Interviewer: What chemical problem does this site on acylphosphatase pose?

Designer: It mixes exposed aromatic rings with charged side chains and loops. A binder has to cover the greasy surfaces without stranding polar groups away from water. Every binding verdict here comes from a prediction about the interface, and the structures too are computed, not measured.

Interviewer: The target sequence is: MKKRLHVLVHGKVQGVNFRWATYEKALQLDLVGWVKNTPDRKVEAIFEGEEEDLEEMLKFVKAGPPASRVRAVGEEFSEPLNKFRDFVIDY

The starting design, a two-helix minibinder, is: SLVKKIIRKAQRDFQAELMAIRLAVAASGLESDELREKLDNIEKIFHQGTEKILKEYERLAAQ

The predicted pose of the binder on its target:
């Protein structure tokens, strides 16, 4: 069943390859959406795809890439808007 | 496709080297906002540029 996952990642998460690691993982899981750095030093992302793959993505985001330190993840599952065709890094 | 595989490898390799540069700059003690902005900009240019190349290649392959 396809779902939507919205995350807001707190911690040492900018300048540590978080967006690239998220992008690469999203492609592996066949997810669509986007990831970006926020002005207040967080990482925000939207993922849409199969619920099982979204759970794996959430686990990945909570762990973070090696150079990061994830302190907290705001997360919200919802119904997909079906407006994305690929996964992109929003610069 | 082979082109896509090469582009994805180039993106991965670039990100690894860029991270090495960020770490070396941090270890030097010579960080600045200007240097950080330049590093962020080259990351953006490379990623977006390679994505555009891949999209154009795939458009041509679909003709």
């Amino acid at each position: 069943m396809k779902k939507r996952l919205h995350v807001l990642v707190h911690g040492k998460v900018q300048g540590v390859n978080f967006r690239w690691a998220t992008y690469e993982k999203a492609l592996q899981l066949d997810l669509v959406g986007w990831v970006k750095n926020t002005p207040d030093r967080k990482v925000e992302a939207i993922f849409e795809g199969e619920e099982e793959d979204l759970e794996e993505m959430l686990k990945f985001v909570k762990a973070g890439p090696p150079a990061s330190r994830v302190r907290a993840v705001g997360e919200e599952f919802s119904e997909p808007l079906n407006k994305f065709r690929d996964f992109v890094i929003d610069y | 496709s082979l082109v896509k595989k090469i582009i994805r490898k180039a993106q991965r390799d670039f990100q690894a080297e860029l991270m090495a540069i960020r770490l070396a700059v941090a270890a030097s003690g010579l960080e600045s906002d200007e240097l950080r902005e330049k590093l962020d900009n080259i990351e953006k240019i490379f990623h977006q540029g390679t994505e555009k190349i891949l999209k154009e290649y795939e458009r041509l392959a679909a003709q």

The first candidate changes the binder by Q15H/E43L. Q15 lies against target W20 and makes a backbone hydrogen bond with target N17, while E43 forms a salt bridge with target R19 and touches target Y91. Is the effect on affinity positive, negative, or null?

Designer: Strongly negative, in the prediction. No reliable binding pose emerges. Losing the salt bridge may matter, but the two substitutions can't be separated here.

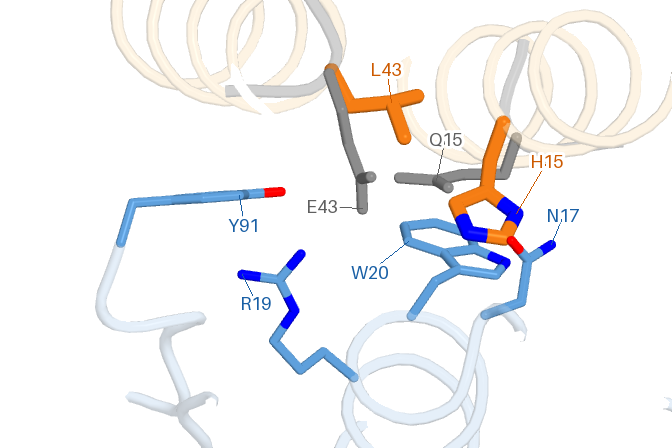
Q15H/E43L is laid onto the earlier pose, with old side chains gray, new ones orange, and target N17, R19, W20 and Y91 blue. The close-ups each come from a single predicted structure, whose polar contacts are dashed; the text follows the consensus of the predictions, so the two can differ.

Interviewer: Binder R8 hydrogen-bonds to target Y23, R12 touches target W20 and pairs with target E24, and R22 meets target G15. Is R8F/R12Q/R22E an upgrade?

Designer: No, a predicted downgrade. F8 leaves target Y23 for target W20 and L27, Q12 trades the salt bridge for a hydrogen bond, and E22 still meets target G15. Salt bridges appear elsewhere, but binder H47 loses target Y23 and I89, so poorer packing may outweigh them.

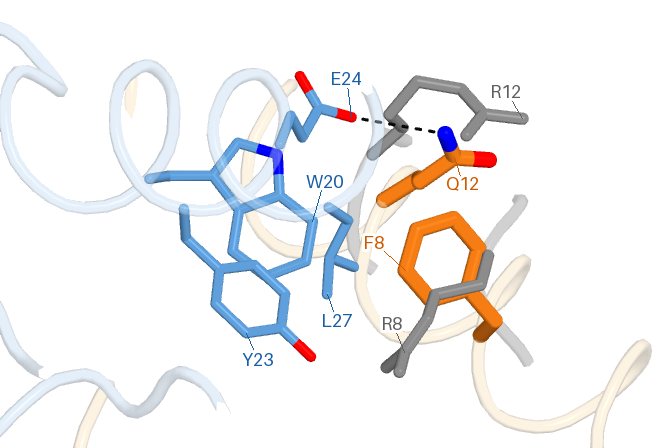
R8F/R12Q is shown with target W20, Y23, E24 and L27.

Interviewer: If the binder carried only R12N, replacing the arginine beside target W20 and E24, would binding get stronger?

Designer: No, it is expected to weaken instead, and the pose becomes uncertain. Asparagine is short and neutral, so it probably can't both cover the ring and reach the acid.

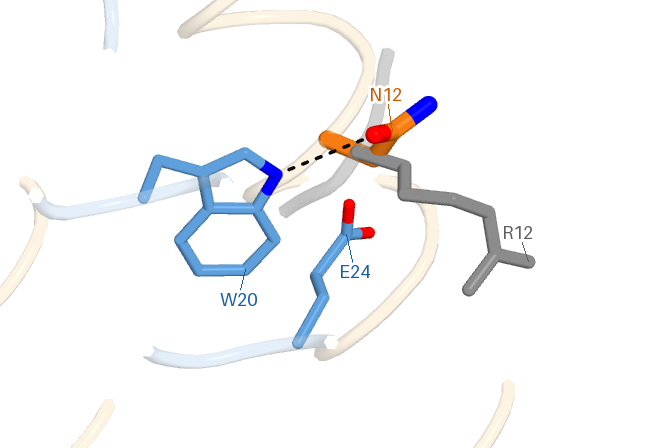
R12N is shown with target W20 and E24.

Interviewer: E43I replaces the glutamate that contacts target R19 and Y91. Would I regret ordering it, binding-wise?

Designer: Probably; predicted binding gets much worse, with no dependable pose. This substitution stands alone, which suggests that the acid's pairing with target R19 matters. Isoleucine offers that charge no partner.

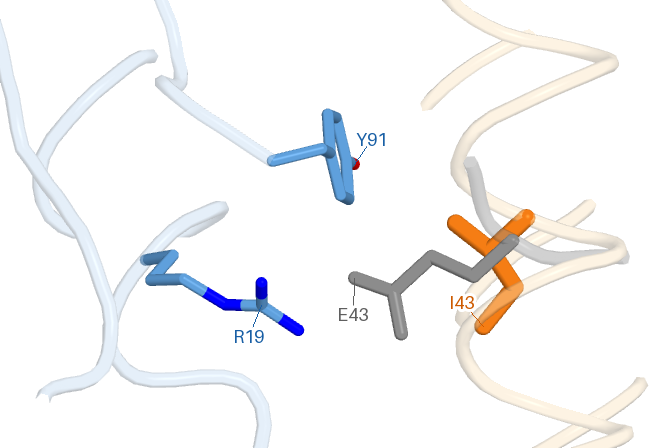
E43I is overlaid on the earlier pose beside target R19 and Y91.

Interviewer: R8M/R12V/H47Y replaces the arginines facing target Y23, W20 and E24, plus a histidine nestled among target W20, Y23, I89 and Y91. Does it bind more tightly than the running best?

Designer: No; modelled binding is weaker, and its placement is unclear. Lost polar contacts or crowding by the larger tyrosine could each contribute.

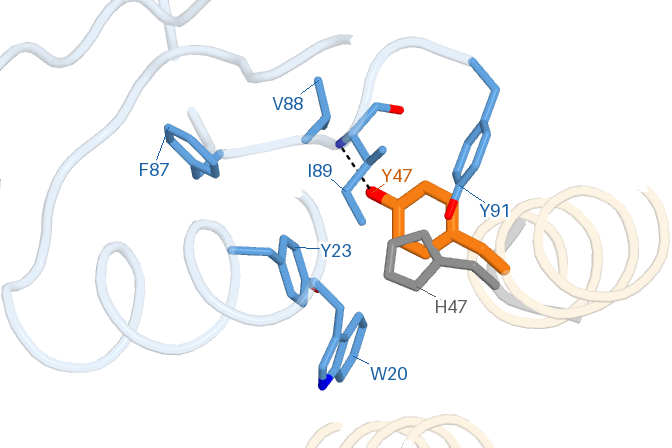
H47Y is shown amid target residues including W20, Y23, I89 and Y91.

Interviewer: R12F/E43G replaces the salt-bridge partners of target E24 and R19. Does binding rise?

Designer: No, it falls steeply in the prediction, leaving no convincing pose. Neither new residue can form a salt bridge, and glycine may also loosen the second helix. The starting design remains the running best.

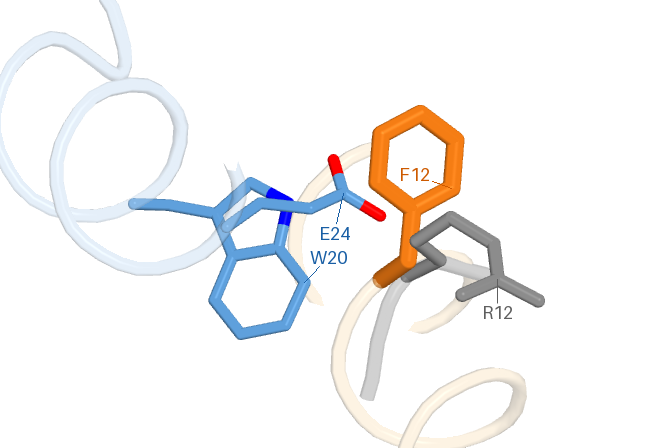
R12F is overlaid on the earlier pose near target W20 and E24.

Interviewer: M19L changes a first-helix residue resting on target loop residues V16 and N17. Is its effect positive, negative, or null?

Designer: Positive for predicted affinity, so it becomes the running best. L19 keeps both contacts and adds target A67. Binder E43 gains a hydrogen bond to target Y91, though binder R22 now sits near the like-charged target R19. Leucine, branched and less flexible than methionine, plausibly fits these loops more snugly.

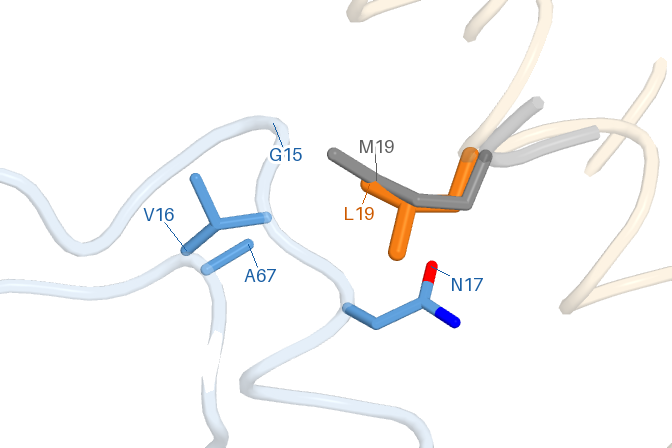
M19L is shown with target G15, V16, N17 and A67.

Interviewer: Next is Q15M/R36W/I42V. Q15 contacts target N17 and W20, while R36 and I42, on the second helix, have no consistent target contact. Is it an upgrade?

Designer: Yes, a computed upgrade, and all three carry forward. M15 keeps both contacts, since a backbone hydrogen bond needn't depend on the glutamine side chain. W36 and V42 make no lasting contact. Elsewhere, binder D40 pairs with target R19, and binder H47 switches from packing against target Y91 to hydrogen bonding with it. Methionine may suit the tryptophan face better, but no single substitution can take the credit.

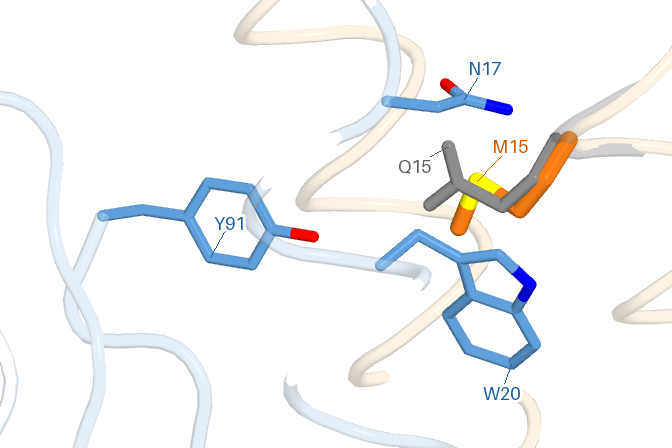
Q15M is shown with target N17, W20 and Y91.

Interviewer: Binder R8 bonds to target Y23, L19 covers target V16 and N17, and E43 engages target R19 and Y91. With R8V/L19T/E43K, would binding get stronger?

Designer: No, it is predicted to weaken greatly, with no settled pose. Lysine would put a positive charge near target R19, a likely penalty, though the other substitutions may hurt too.

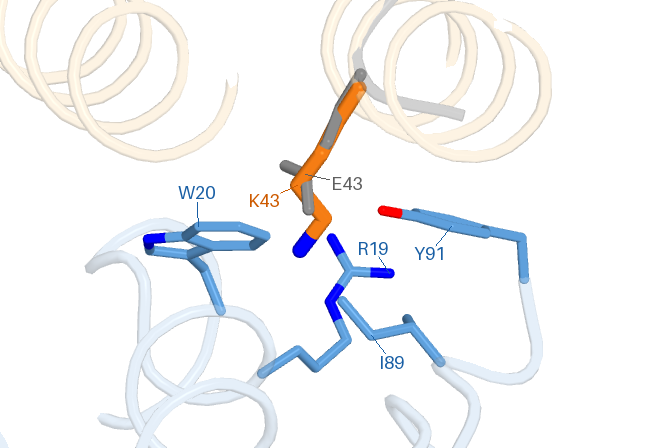
E43K is overlaid on the earlier pose with target R19, W20, I89 and Y91.

Interviewer: M15T/H47Y changes two residues touching target W20. M15 also bonds to target N17, and H47 contacts target Y23, I89 and Y91. Would I regret ordering this one?

Designer: Probably; computed binding gets far worse, and no trustworthy pose remains. Threonine is short and a poor helix former, while tyrosine may overfill the histidine's space. Both candidates carrying H47Y lose, but neither isolates it.

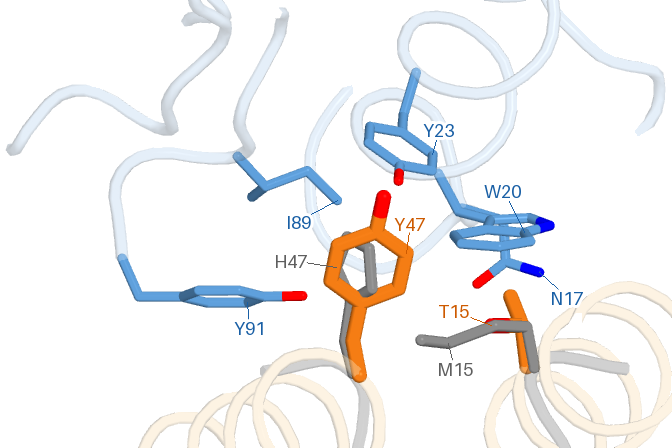
M15T/H47Y is overlaid on the earlier pose with target N17, W20, Y23, I89 and Y91.

Interviewer: In D33Y/K44L, the old aspartate has no regular target partner, and the lysine leans on target Y91. Does this candidate bind more tightly than the running best?

Designer: No; predicted binding is much weaker. Y33 finds no partner either, L44 still touches target Y91, and binder H47 loses its hydrogen bond to that tyrosine. These small shifts don't explain so large a drop.

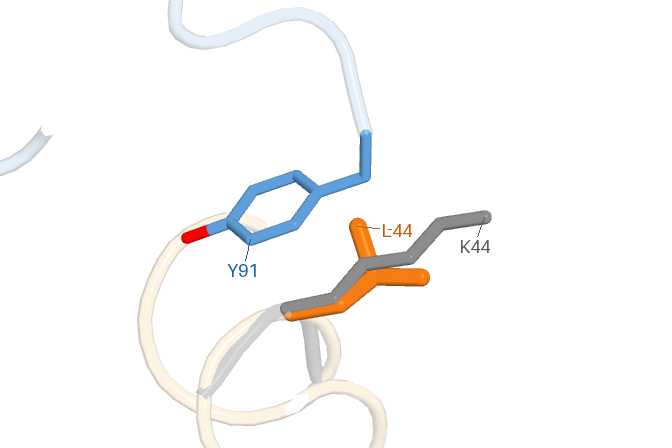
K44L is shown beside target Y91.

Interviewer: L19K replaces the leucine against target V16 and N17. Tell me whether binding rises.

Designer: No, modelled binding falls sharply, and the binder has no clear placement. Pressing a charged group against this loop probably costs hydration with little in return.

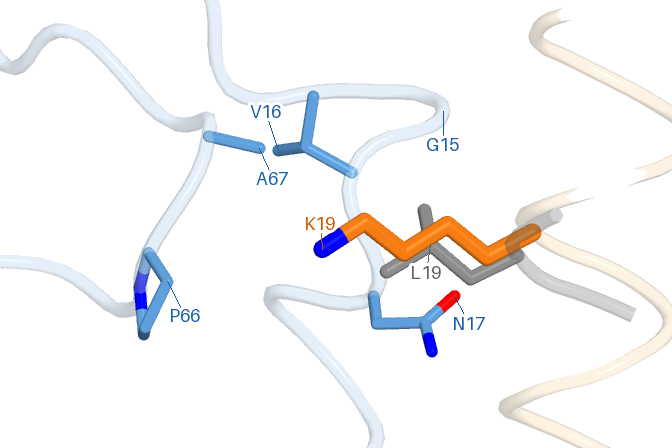
L19K is shown with target G15, V16, N17, P66 and A67.

Interviewer: And L19T alone, at that same contact with target V16 and N17: positive, negative, or null?

Designer: Negative, by a large predicted margin. T19 hydrogen-bonds to target N17 but gives up the leucine's packing, and binder M15 and H47 lose their hydrogen bonds to the target. The new polar contact apparently can't replace the nonpolar fit.

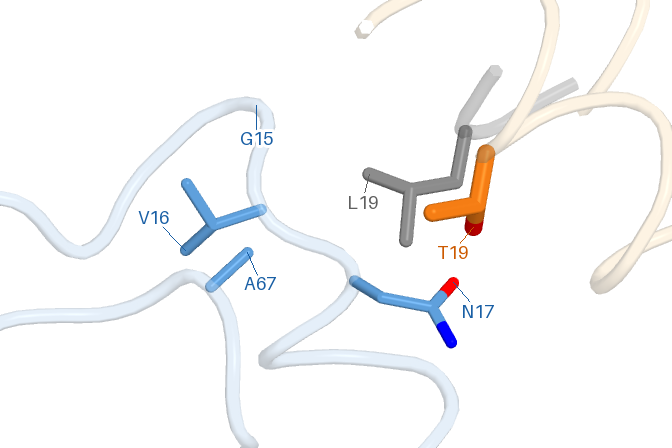
L19T is shown with target G15, V16, N17 and A67.

Interviewer: S32T/E51V changes a binder loop serine with no stable target contact and a second-helix glutamate that hydrogen-bonds to target Y23. Is that an upgrade?

Designer: Yes, an upgrade in predicted binding, and both join the running best. T32 stays out of contact, and V51 only grazes target Y23. Binder W36 now reaches target Q14, and binder H47 returns from hydrogen bonding to packing against target Y91. The glutamate's bond looks dispensable. The gain may reflect subtle reseating, though which substitution causes it is unclear.

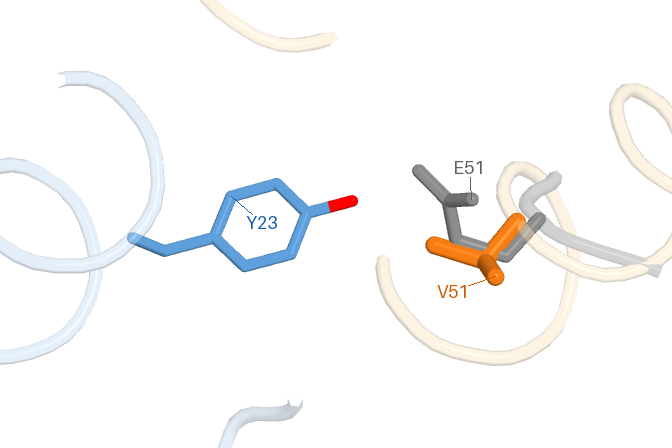
E51V is shown beside target Y23.

Interviewer: Binder L19 now touches target V16, N17 and A67. If the binder carried L19A, would binding strengthen?

Designer: No, it is expected to weaken severely. A19 just brushes target N17. Binder R12 loses its salt bridge, and binder R22 and W36 lose contact with target G15 and Q14, respectively. Leucine's bulk seems to help seat other parts of the interface.

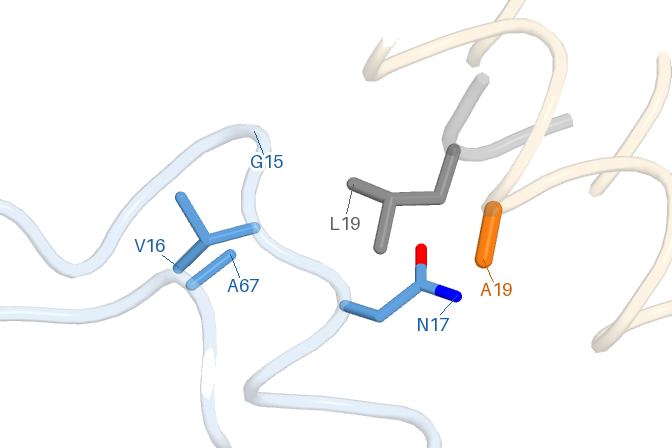
L19A is shown with target G15, V16, N17 and A67.

Interviewer: R12L/R22L removes one arginine contacting target W20 and E24, and another touching target G15 near the positive target R19. Is that an order I'd regret?

Designer: Probably; predicted binding gets far worse, without a credible pose. Any relief from repulsion seems outweighed, perhaps by losing the salt bridge to target E24.

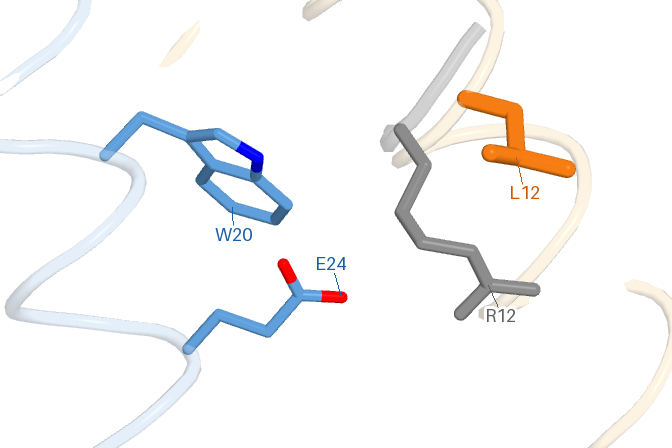
R12L is overlaid on the earlier pose beside target W20 and E24.

Interviewer: Binder D40 and E43 both pair with target R19, E43 also contacts target Y91, and K55 pairs with target D86. Does D40E/E43F/K55F bind more tightly than the running best?

Designer: No; computed binding is far weaker, and the pose is unresolved. E40 keeps its charge, but the phenylalanines can't form salt bridges, which likely contributes.

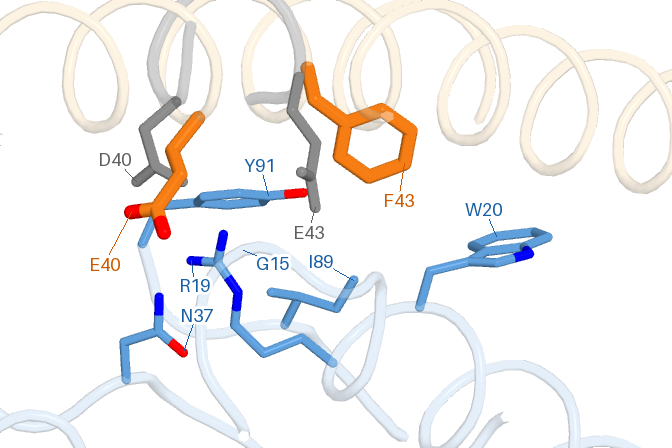
D40E/E43F is overlaid on the earlier pose with target residues including R19, W20, I89 and Y91.

Interviewer: Which design is best overall?

Designer: The one carrying Q15M/M19L/S32T/R36W/I42V/E51V. It is predicted to bind far better than the start, with a confidently modelled interface. Its sequence is: SLVKKIIRKAQRDFMAELLAIRLAVAASGLETDELWEKLDNVEKIFHQGTVKILKEYERLAAQ

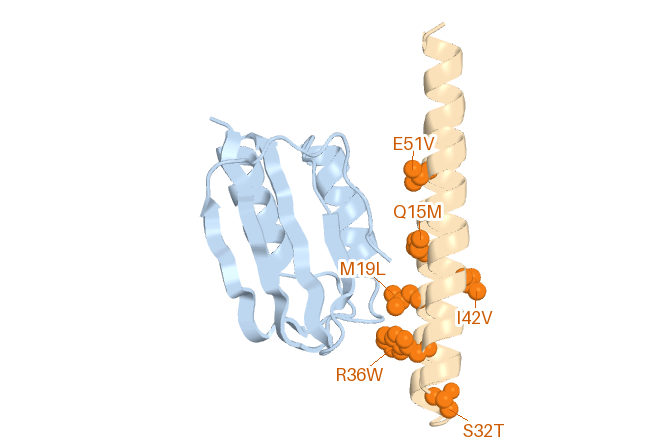
The whole final complex shows the target in pale blue, the binder in pale orange, and side chains differing from the start as orange spheres.

Interviewer: So what does this target want from a binder?

Designer: The predictions favor nonpolar packing supported by matched charges, and single substitutions make the clearest case at three binder positions. Position 19 wants a sizeable nonpolar side chain against target V16, N17 and A67, with leucine ahead of methionine. Position 43 favors glutamate, facing target R19 and Y91. Position 12 favors arginine, long enough to lie on target W20 and pair with target E24.

The remaining preferences are less certain because those substitutions come in groups. The best model has methionine at binder position 15 on target W20, histidine at 47 among the target's aromatic rings, tryptophan at 36 on target Q14 and G15, and aspartate at 40 as another partner for target R19. Binder R8 keeps its hydrogen bond to target Y23, while position 51 can do without one.

The predictions argue against small, polar or charged residues at binder position 19, and against trading the charges at 12 and 43 for greasy side chains. They also suggest caution about enlarging binder H47 to tyrosine.